# Antibody variants against single-stranded DNA-binding protein

The target is single-stranded DNA-binding protein: MRTGFYIVGVLKGYKASTFTNRDTGEVKDKHNIGIQLQDPDGYGGYNTTTQEIKVDERCINEGFKRTIQQHKDKLVMILVYPREWAMDGGRKGITYNFDENSMIQPIDENK

The starting antibody Fv, with heavy (HC) and light (LC) chains each numbered sequentially: VH: QITLKESGPTLVKPTQTLTLTCTVSGFSLTDDEIHWIRQPPGKALEWLGVIFAKDVKNYNAAFMSRLTITKDNSKNQVVLTMNNMDPVDTATYYCARLPNERDPSAYWGQGTLVTVSS VL: DIQMTQSPSSLSASVGDRVTITCKASQDIRATLAWYQQKPGKAPKLLIYDALRRATGVPDRFSGSGYGTDFTFTISSLQPEDIATYFCQQSASVSWTFGQGTKLEIK

This is the structural model for those sequences.
């Protein structure tokens, strides 16, 4: 198992959309994996959220799509590469990237 | 805290030119785009146009012959100019920083009602 | 321009009801669709972006679905504070467009 940052959660699928480049107005593709996470609600239960993982366009092929479909709605771990970003006015965050070095690994829930 | 505020005249006569100023704070106009949207009373939102961080502009084709958007990054101001106003242009005018890939939040000004009448 | 057509144009429902509003794009916009809530005299508030993502602070009863040309916005259990007009909006092209709106009232 390679070392690094893994997001563990329920795989929700793959989504393509577009965005407009904020500098130039050029319309570009974006590709995301959705992974559902659980956060404690403070009462012994959980809230669910969906984390976006940005997918490098070069990873998009039939094998990738089959992997997503095969593991949809199942518990997985996804090796990701976090990238920090910051903008004027103190806005900042983290983008989680899936590239050619990334992997999706199912987690066996039967013991 | 991100804010946007529209300012300018609230009454304009037919054929006159409308000039509205959007003053922003909490972010830099060198990093983000600003949209102008209007809403005639009781009607749908109409997208007017956008100015991007590097001064590229896209306009709604229905308005582009009389619409200009400019900005002054050092003053944190975006200016909408609309020529040859007509009573059908009566609307609330908004400036907004709408969701983008880096920040999915939306930030709208409070809006300013512009009435076009004799 | 990409035309956005909402259905219904108005609708009346009771507290606790499931409410569904549809939006149809004149051409494929993939997932590049937002849903806004607007109360009288107020600027629109973003509820859903990228067809299915809730904006920060938006209650779980609001959801979106769809891909391509056909989109659905759902309120799973209507609350009194949900009285508003709802708009879809595409940002897939250089020219953005809004749907005509759906006015939601409570019986």
């Amino acid at each position: 198992m390679r070392t690094g940052f893994y997001i563990v959660g329920v795989l929700k699928g793959y989504k393509a959309s577009t965005f407009t480049n904020r500098d130039t107005g050029e319309v570009k593709d974006k590709h995301n994996i959705g992974i559902q996470l659980q956060d404690p609600d403070g009462y012994g239960g959980y809230n669910t959220t969906t984390q976006e993982i940005k997918v490098d366009e070069r990873c998009i092929n039939e094998g990738f799509k089959r992997t997503i479909q095969q593991h949809k709605d199942k518990l997985v771990m996804i090796l990701v590469y976090p990238r920090e970003w910051a903008m004027d006015g103190g806005r900042k965050g983290i983008t989680y990237n899936f590239d050619e070095n990334s992997m999706i690994q199912p987690i066996d829930e039967n013991k | 805290q991100i804010t946007l505020k529209e300012s300018g005249p609230t009454l304009v006569k037919p054929t006159q030119t409308l000039t509205l100023t959007c003053t922003v704070s909490g972010f830099s106009l060198t990093d983000d785009e600003i949209h102008w949207i209007r809403q005639p009373p009781g009607k749908a939102l109409e997208w007017l146009g956008v100015i991007f961080a590097k001064d590229v502009k896209n306009y709604n084709a229905a308005f582009m012959s009389r619409l200009t958007i400019t900005k002054d990054n050092s003053k944190n101001q975006v200016v909408l100019t609309m020529n040859n106003m007509d009573p059908v242009d009566t609307a609330t005018y908004y400036c907004a920083r709408l969701p983008n890939e880096r920040d999915p939040s939306a930030y709208w000004g409070q809006g300013t009602l512009v009435t076009v009448s004799s | 321009d990409i035309q956005m057509t909402q259905s219904p144009s108005s609708l009346s429902a009771s507290v606790g009801d499931r409410v569904t509003i549809t939006c149809k794009a004149s051409q494929d916009i993939r997932a590049t669709l937002a849903w806004y809530q607007q109360k009288p005299g107020k600027a629109p508030k973003l509820l859903i972006y990228d067809a299915l993502r809730r904006a920060t602070g938006v209650p779980d009863r609001f959801s979106g679905s769809g891909y391509g040309t056909d989109f659905t916005f759902t309120i799973s259990s209507l609350q009194p504070e949900d009285i508003a007009t709802y708009f879809c909006q595409q940002s897939a092209s250089v020219s953005w467009t809004f749907g005509q709106g759906t006015k939601l009232e409570i019986k």

Every structure and every effect on binding described here comes from computation, not from measurement.

## HC R97Y and LC D50Y

What happens when tyrosines replace HC R97 and LC D50?

Computed binding goes down, so the starting design remains the parent, the best design so far. HC R97 sits near the like charge of target R91, while LC D50 forms salt bridges with target K15 and K30. Losing those bridges may outweigh any relief from repulsion, but the variant cannot be placed reliably.

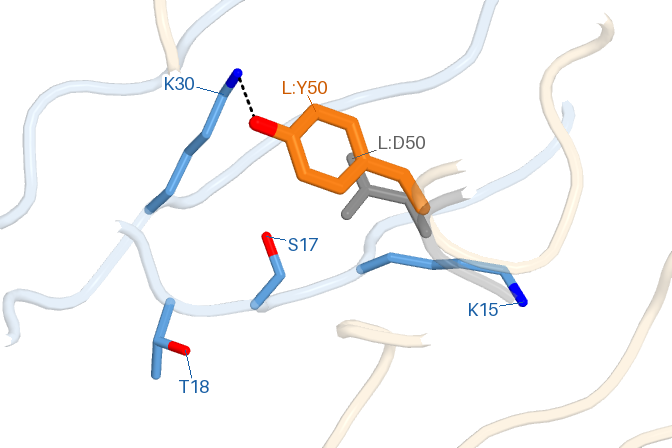
LC D50Y is shown with the old side chain in gray, the new one in orange, and target K15, S17, T18 and K30 in blue. In every panel, a dashed line is a polar contact in that particular model; a bond that most other predictions lack is treated as absent in the text.

## HC A53K and HC R102Y

How does the design fare with lysine at HC 53 and tyrosine at HC 102?

The pair is predicted to be advantageous, and this variant becomes the parent. HC K53 gives up alanine's backbone hydrogen bond and brings a like charge near target R22, but forms a salt bridge with target D23. HC Y102 removes a positive charge near target R22 and rests against W85 as well as M87.

New salt bridges also link HC E33 to target R22 and HC K54 to target D23. Either mutation could account for the gain.

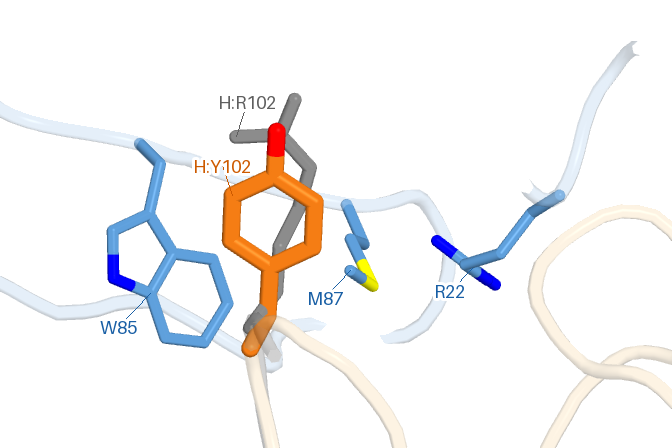
HC R102Y appears beside target R22, W85 and M87.

## LC T32E and LC W96N

What follows from glutamate at LC 32 together with asparagine at LC 96?

Computed binding goes down sharply, and the parent stays. LC T32 hydrogen-bonds to both the backbone and side chain of target T18, whereas LC W96 only grazes target T20. No dependable binding geometry emerges. A longer, charged side chain probably disrupts threonine's bonds, though removing tryptophan could also matter.

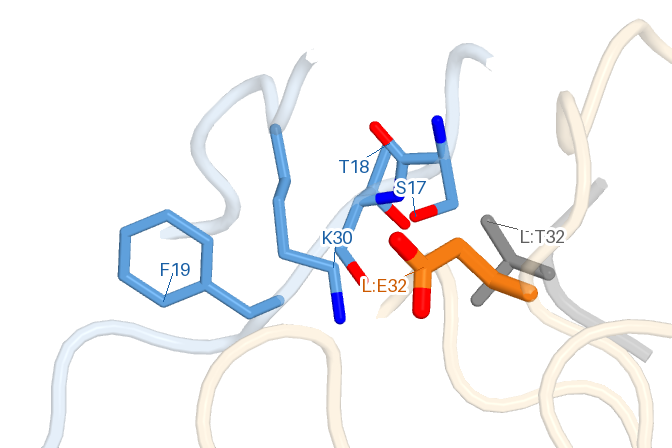
LC T32E is laid onto the parent's pose near target S17, T18, F19 and K30.

## LC T32D

What does aspartate at LC 32 do by itself?

It is predicted to be severely damaging and is dropped. The variant's placement is uncertain, but a mutation here alone suffices for a large loss. The target strand around T18 seems to suit a small, neutral hydroxyl, which can donate a hydrogen bond as a carboxylate cannot.

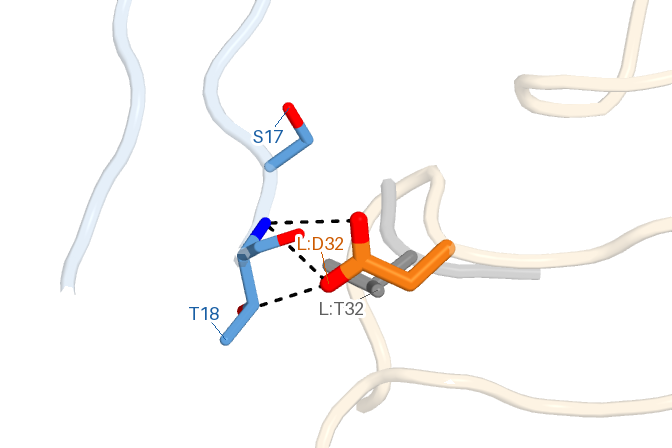
LC T32D is drawn with target S17 and T18.

## HC K53Q and HC N100Y

How do glutamine at HC 53 and tyrosine at HC 100 compare with the parent?

Computed binding goes down, so neither is kept. At HC 53, the salt bridge to target D23 becomes a hydrogen bond. HC Y100 retains contact with target R22 and reaches M87, which HC Y102 no longer touches. The lost charge pair or competition between the tyrosines could be responsible.

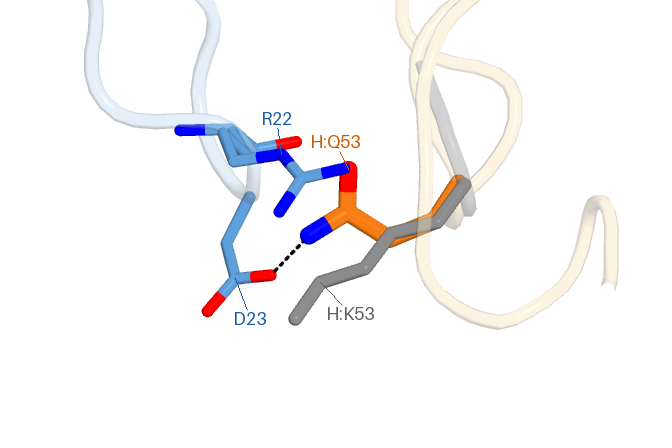
HC K53Q is shown with target R22 and D23.

## HC D31Y and LC A31F

What if aromatic rings replace HC D31 and LC A31?

The combination is predicted to be highly damaging, leaving the parent in place. HC D31 lies against target M87 and D88, with hydrogen bonds to R22 and D88. LC A31 touches target K15 and pairs backbone to backbone with A16. Such close approaches may leave no room for rings, although there is no trustworthy model of this complex.

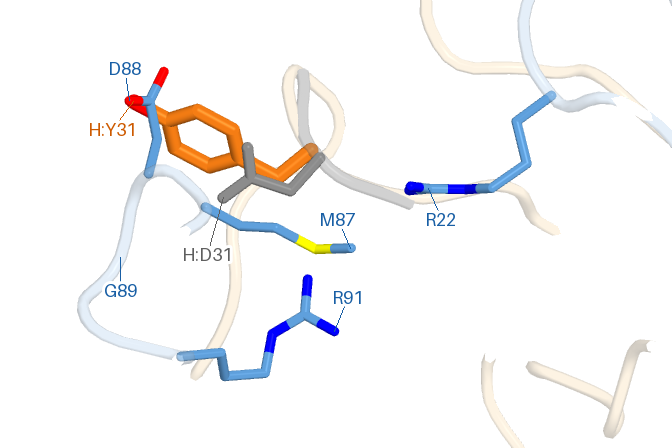
HC D31Y is overlaid on the parent's pose among target R22, M87, D88, G89 and R91.

## HC E33M

What is the effect of exchanging HC E33 for methionine?

The mutation is predicted to be damaging and is not retained. Methionine still touches target R22 but cannot reproduce glutamate's salt bridge. HC D32 also loses its bridges to target R22 and R91, as does HC K54 to target D23. The acid appears to support a wider network of charge pairs.

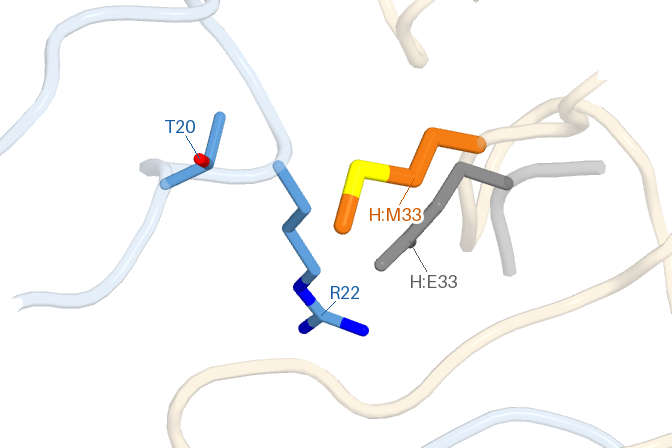
HC E33M appears with target T20 and R22.

## LC V94K

How does lysine compare with valine at LC 94?

Computed binding goes up, and LC V94K joins the parent. Valine only brushes target G25 and V27, while lysine lies along target E26 and forms a salt bridge with it. The gain belongs to this single mutation, probably because its length and charge suit the nearby acid.

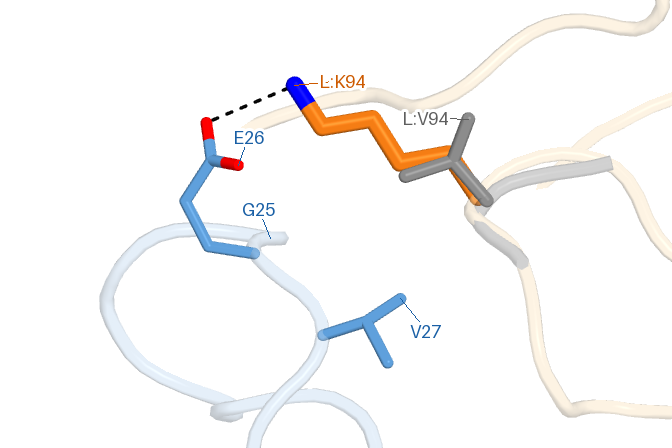
LC V94K is drawn beside target G25, E26 and V27.

## HC K53D and HC K54V

What happens when the adjacent HC lysines 53 and 54 become aspartate and valine?

Computed binding goes down steeply, and both mutations are discarded. In the parent, both lysines form salt bridges with target D23. The variant has no well-defined placement, but a likely cause is that it removes both partners and puts an acid near an acid.

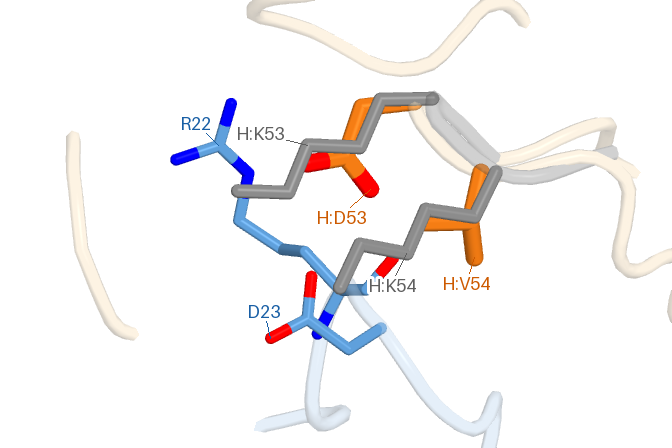
HC K53D and HC K54V are laid onto the parent's pose by target R22 and D23.

## LC R30G

What comes of removing the side chain of LC R30?

Glycine is predicted to be damaging, so arginine stays. Arginine lies across target A16 and S17 and pairs with D29, whereas glycine scarcely reaches A16. LC T32 also loses its hydrogen bond to the target T18 side chain. New contacts from LC Y67 and LC A92 apparently do not compensate.

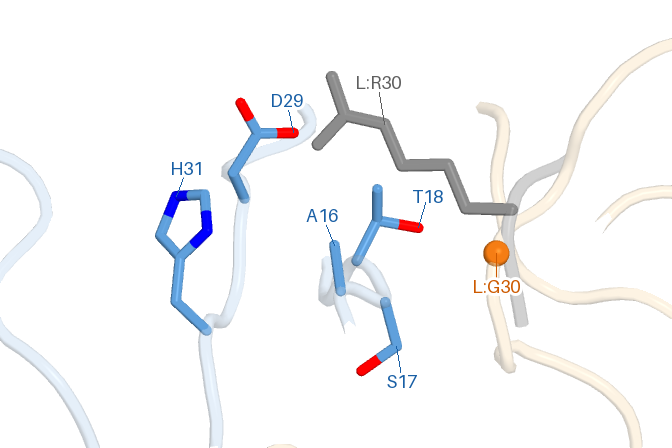
LC R30G is shown with target A16, S17, T18, D29 and H31.

## HC F52P and HC N58S

Where do proline at HC 52 and serine at HC 58 leave the design?

Computed binding goes down, and the parent is unchanged. HC F52 covers target T20, R22 and G25, while proline makes no lasting contact. HC S58 touches target R22 but lacks asparagine's hydrogen bond to the G25 backbone. HC D31 also shifts its hydrogen bonds toward target G90 and R91. Either mutation may contribute.

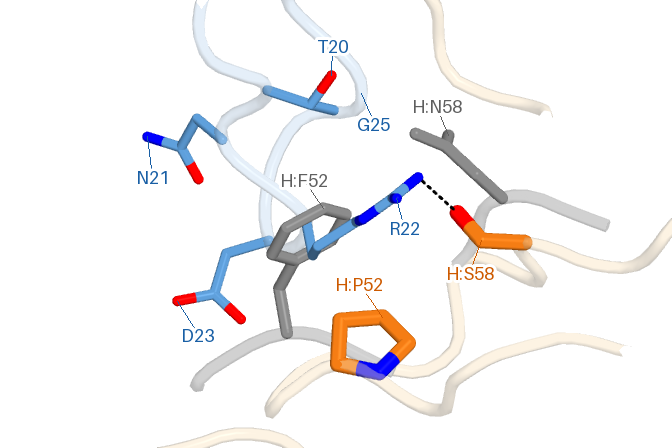
HC F52P and HC N58S appear with target T20, N21, R22, D23 and G25.

## HC V56Q and LC S93Y

What do glutamine at HC 56 and tyrosine at LC 93 bring?

Together they are predicted to be damaging and are set aside. HC 56 still rests on target T24, and LC 93 still only skims target V27. These nearly unchanged contacts do not explain the loss.

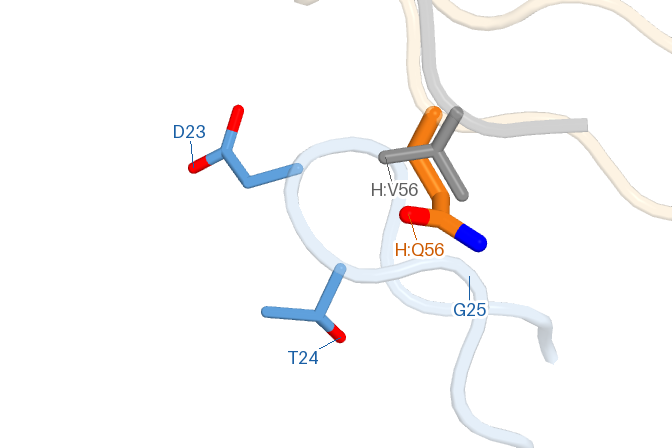
HC V56Q is drawn with target D23, T24 and G25.

## HC S28Y and HC N100V

How does the interface respond to tyrosine at HC 28 and valine at HC 100?

Computed binding goes down, so neither carries forward. HC Y28 reaches target G89, where serine has no stable contact, and HC V100 remains against target R22. HC Y102 additionally touches target T95. The contacts offer no clear cause: touching more of the target need not improve a prediction.

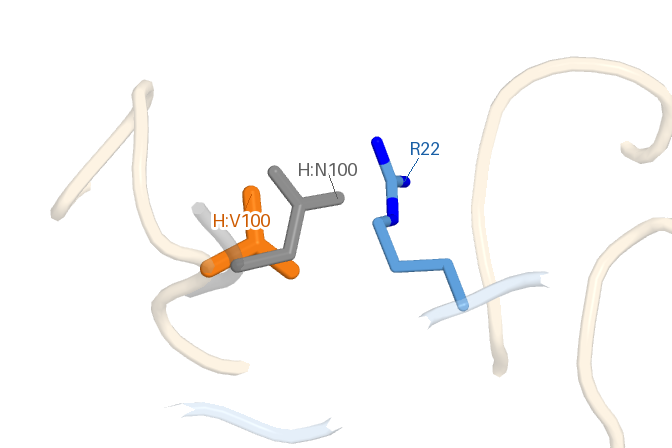
HC N100V is shown next to target R22.

## HC Y102D

What if HC Y102 becomes aspartate?

This is predicted to be damaging, and tyrosine stays. Aspartate gains a salt bridge with target R22 but gives up the packing against W85 and M87. HC D31 loses touch with target M87 too. Covering this hydrophobic patch seems more valuable than another charge pair.

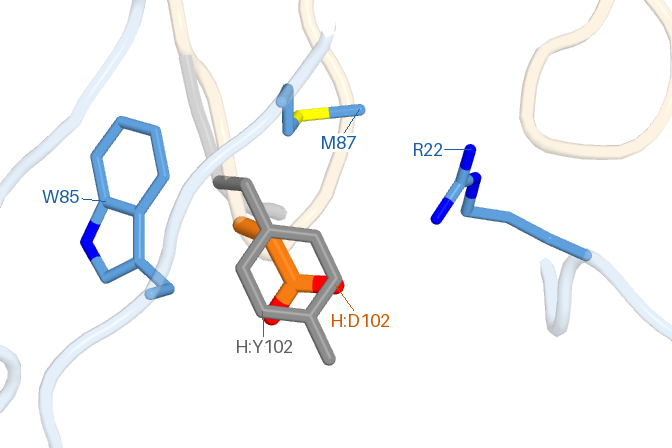
HC Y102D appears among target R22, W85 and M87.

## LC R53Y

How does tyrosine perform in place of LC R53?

Computed binding goes down, and the parent keeps arginine. Arginine forms a salt bridge with target E52 and a hydrogen bond to the T50 backbone. Tyrosine touches and hydrogen-bonds to target E52, but loses both of those interactions without finding a new partner, which may explain the decline.

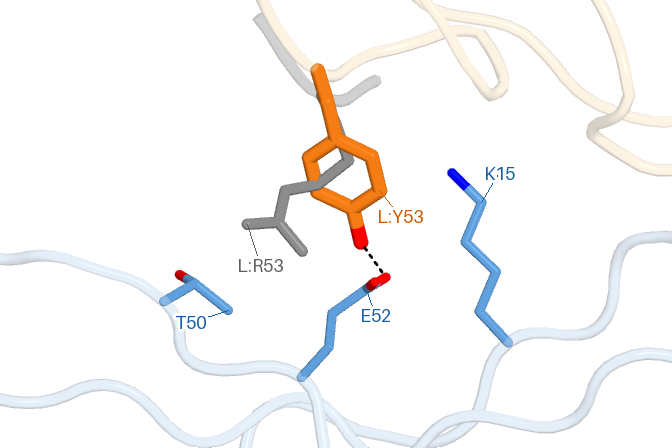
LC R53Y is drawn with target K15, T50 and E52.

## HC K53A and LC R53N

What results from returning HC 53 to alanine while placing asparagine at LC 53?

The combination is predicted to be advantageous, and both mutations enter the parent. HC A53 loses the salt bridge to target D23 but removes a positive charge near R22. LC N53 trades arginine's interactions for hydrogen bonds to target K15 and E52.

A neutral amide may suit a site between opposite charges, and HC K54 still pairs with target D23. Neither mutation is tested alone, so the credit cannot be divided.

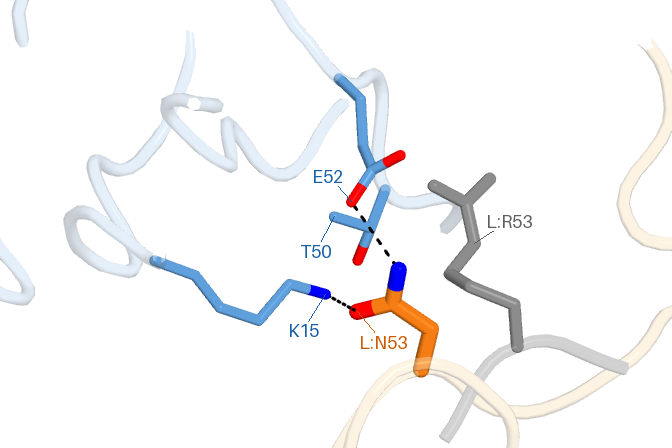
LC R53N is shown beside target K15, T50 and E52.

## HC F52E

What does glutamate do in place of HC F52?

It is predicted to be severely damaging, so phenylalanine remains. The ring rests on target T20 and R22, and the variant yields no reliable arrangement. Although an acid might in principle pair with target R22, this result and the proline variant suggest that the site needs a broad nonpolar surface.

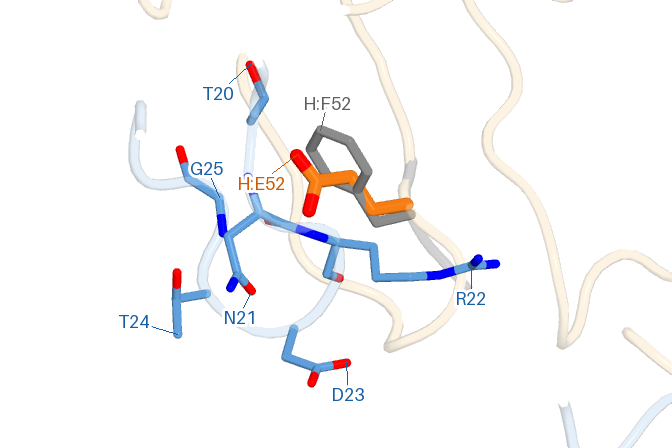
HC F52E is overlaid on the parent's pose alongside target T20 through G25.

## The resulting design

The best design overall carries HC R102Y, LC R53N and LC V94K, with HC 53 back at its starting alanine. Its computed binding is far better than that of the starting design, and its interface is predicted with moderate confidence.

Its sequence is: VH: QITLKESGPTLVKPTQTLTLTCTVSGFSLTDDEIHWIRQPPGKALEWLGVIFAKDVKNYNAAFMSRLTITKDNSKNQVVLTMNNMDPVDTATYYCARLPNEYDPSAYWGQGTLVTVSS VL: DIQMTQSPSSLSASVGDRVTITCKASQDIRATLAWYQQKPGKAPKLLIYDALNRATGVPDRFSGSGYGTDFTFTISSLQPEDIATYFCQQSASKSWTFGQGTKLEIK

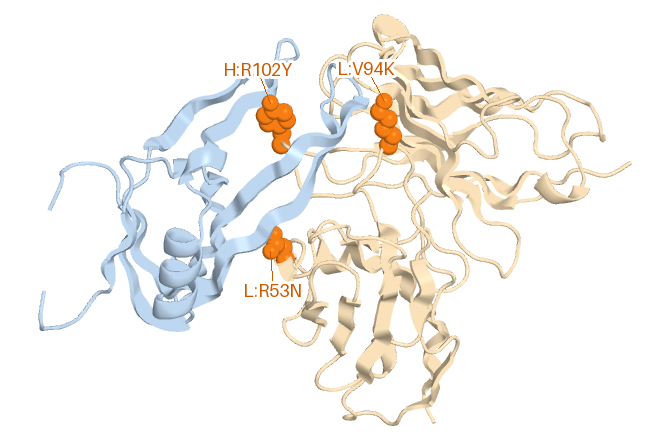
The whole final complex shows the target in pale blue and the binder in pale orange, with side chains that differ from the start as orange spheres.

## What this target wants from a binder

On the heavy chain, the predictions favor two aromatic side chains: HC F52 against target T20 and R22, and HC Y102 against target W85 and M87. Around them, HC D32 and HC D103 pair with target R91, and HC K54 with target D23. Glutamate is favored over methionine at HC 33, while HC 53 needs no charge.

On the light chain, they favor long, basic side chains at LC 30 and LC 94, facing target D29 and E26 respectively. LC T32 supplies a small hydroxyl for target T18, LC D50 an acid for target K30, and LC N53 a neutral amide between target K15 and E52.

The predictions argue most clearly against acids at LC 32 and HC 52. Large computed losses also follow paired aromatic mutations at HC 31 and LC 31, and an acid at HC 53 combined with loss of HC K54. An added salt bridge is favored where it replaces a marginal contact, but not where it costs aromatic packing.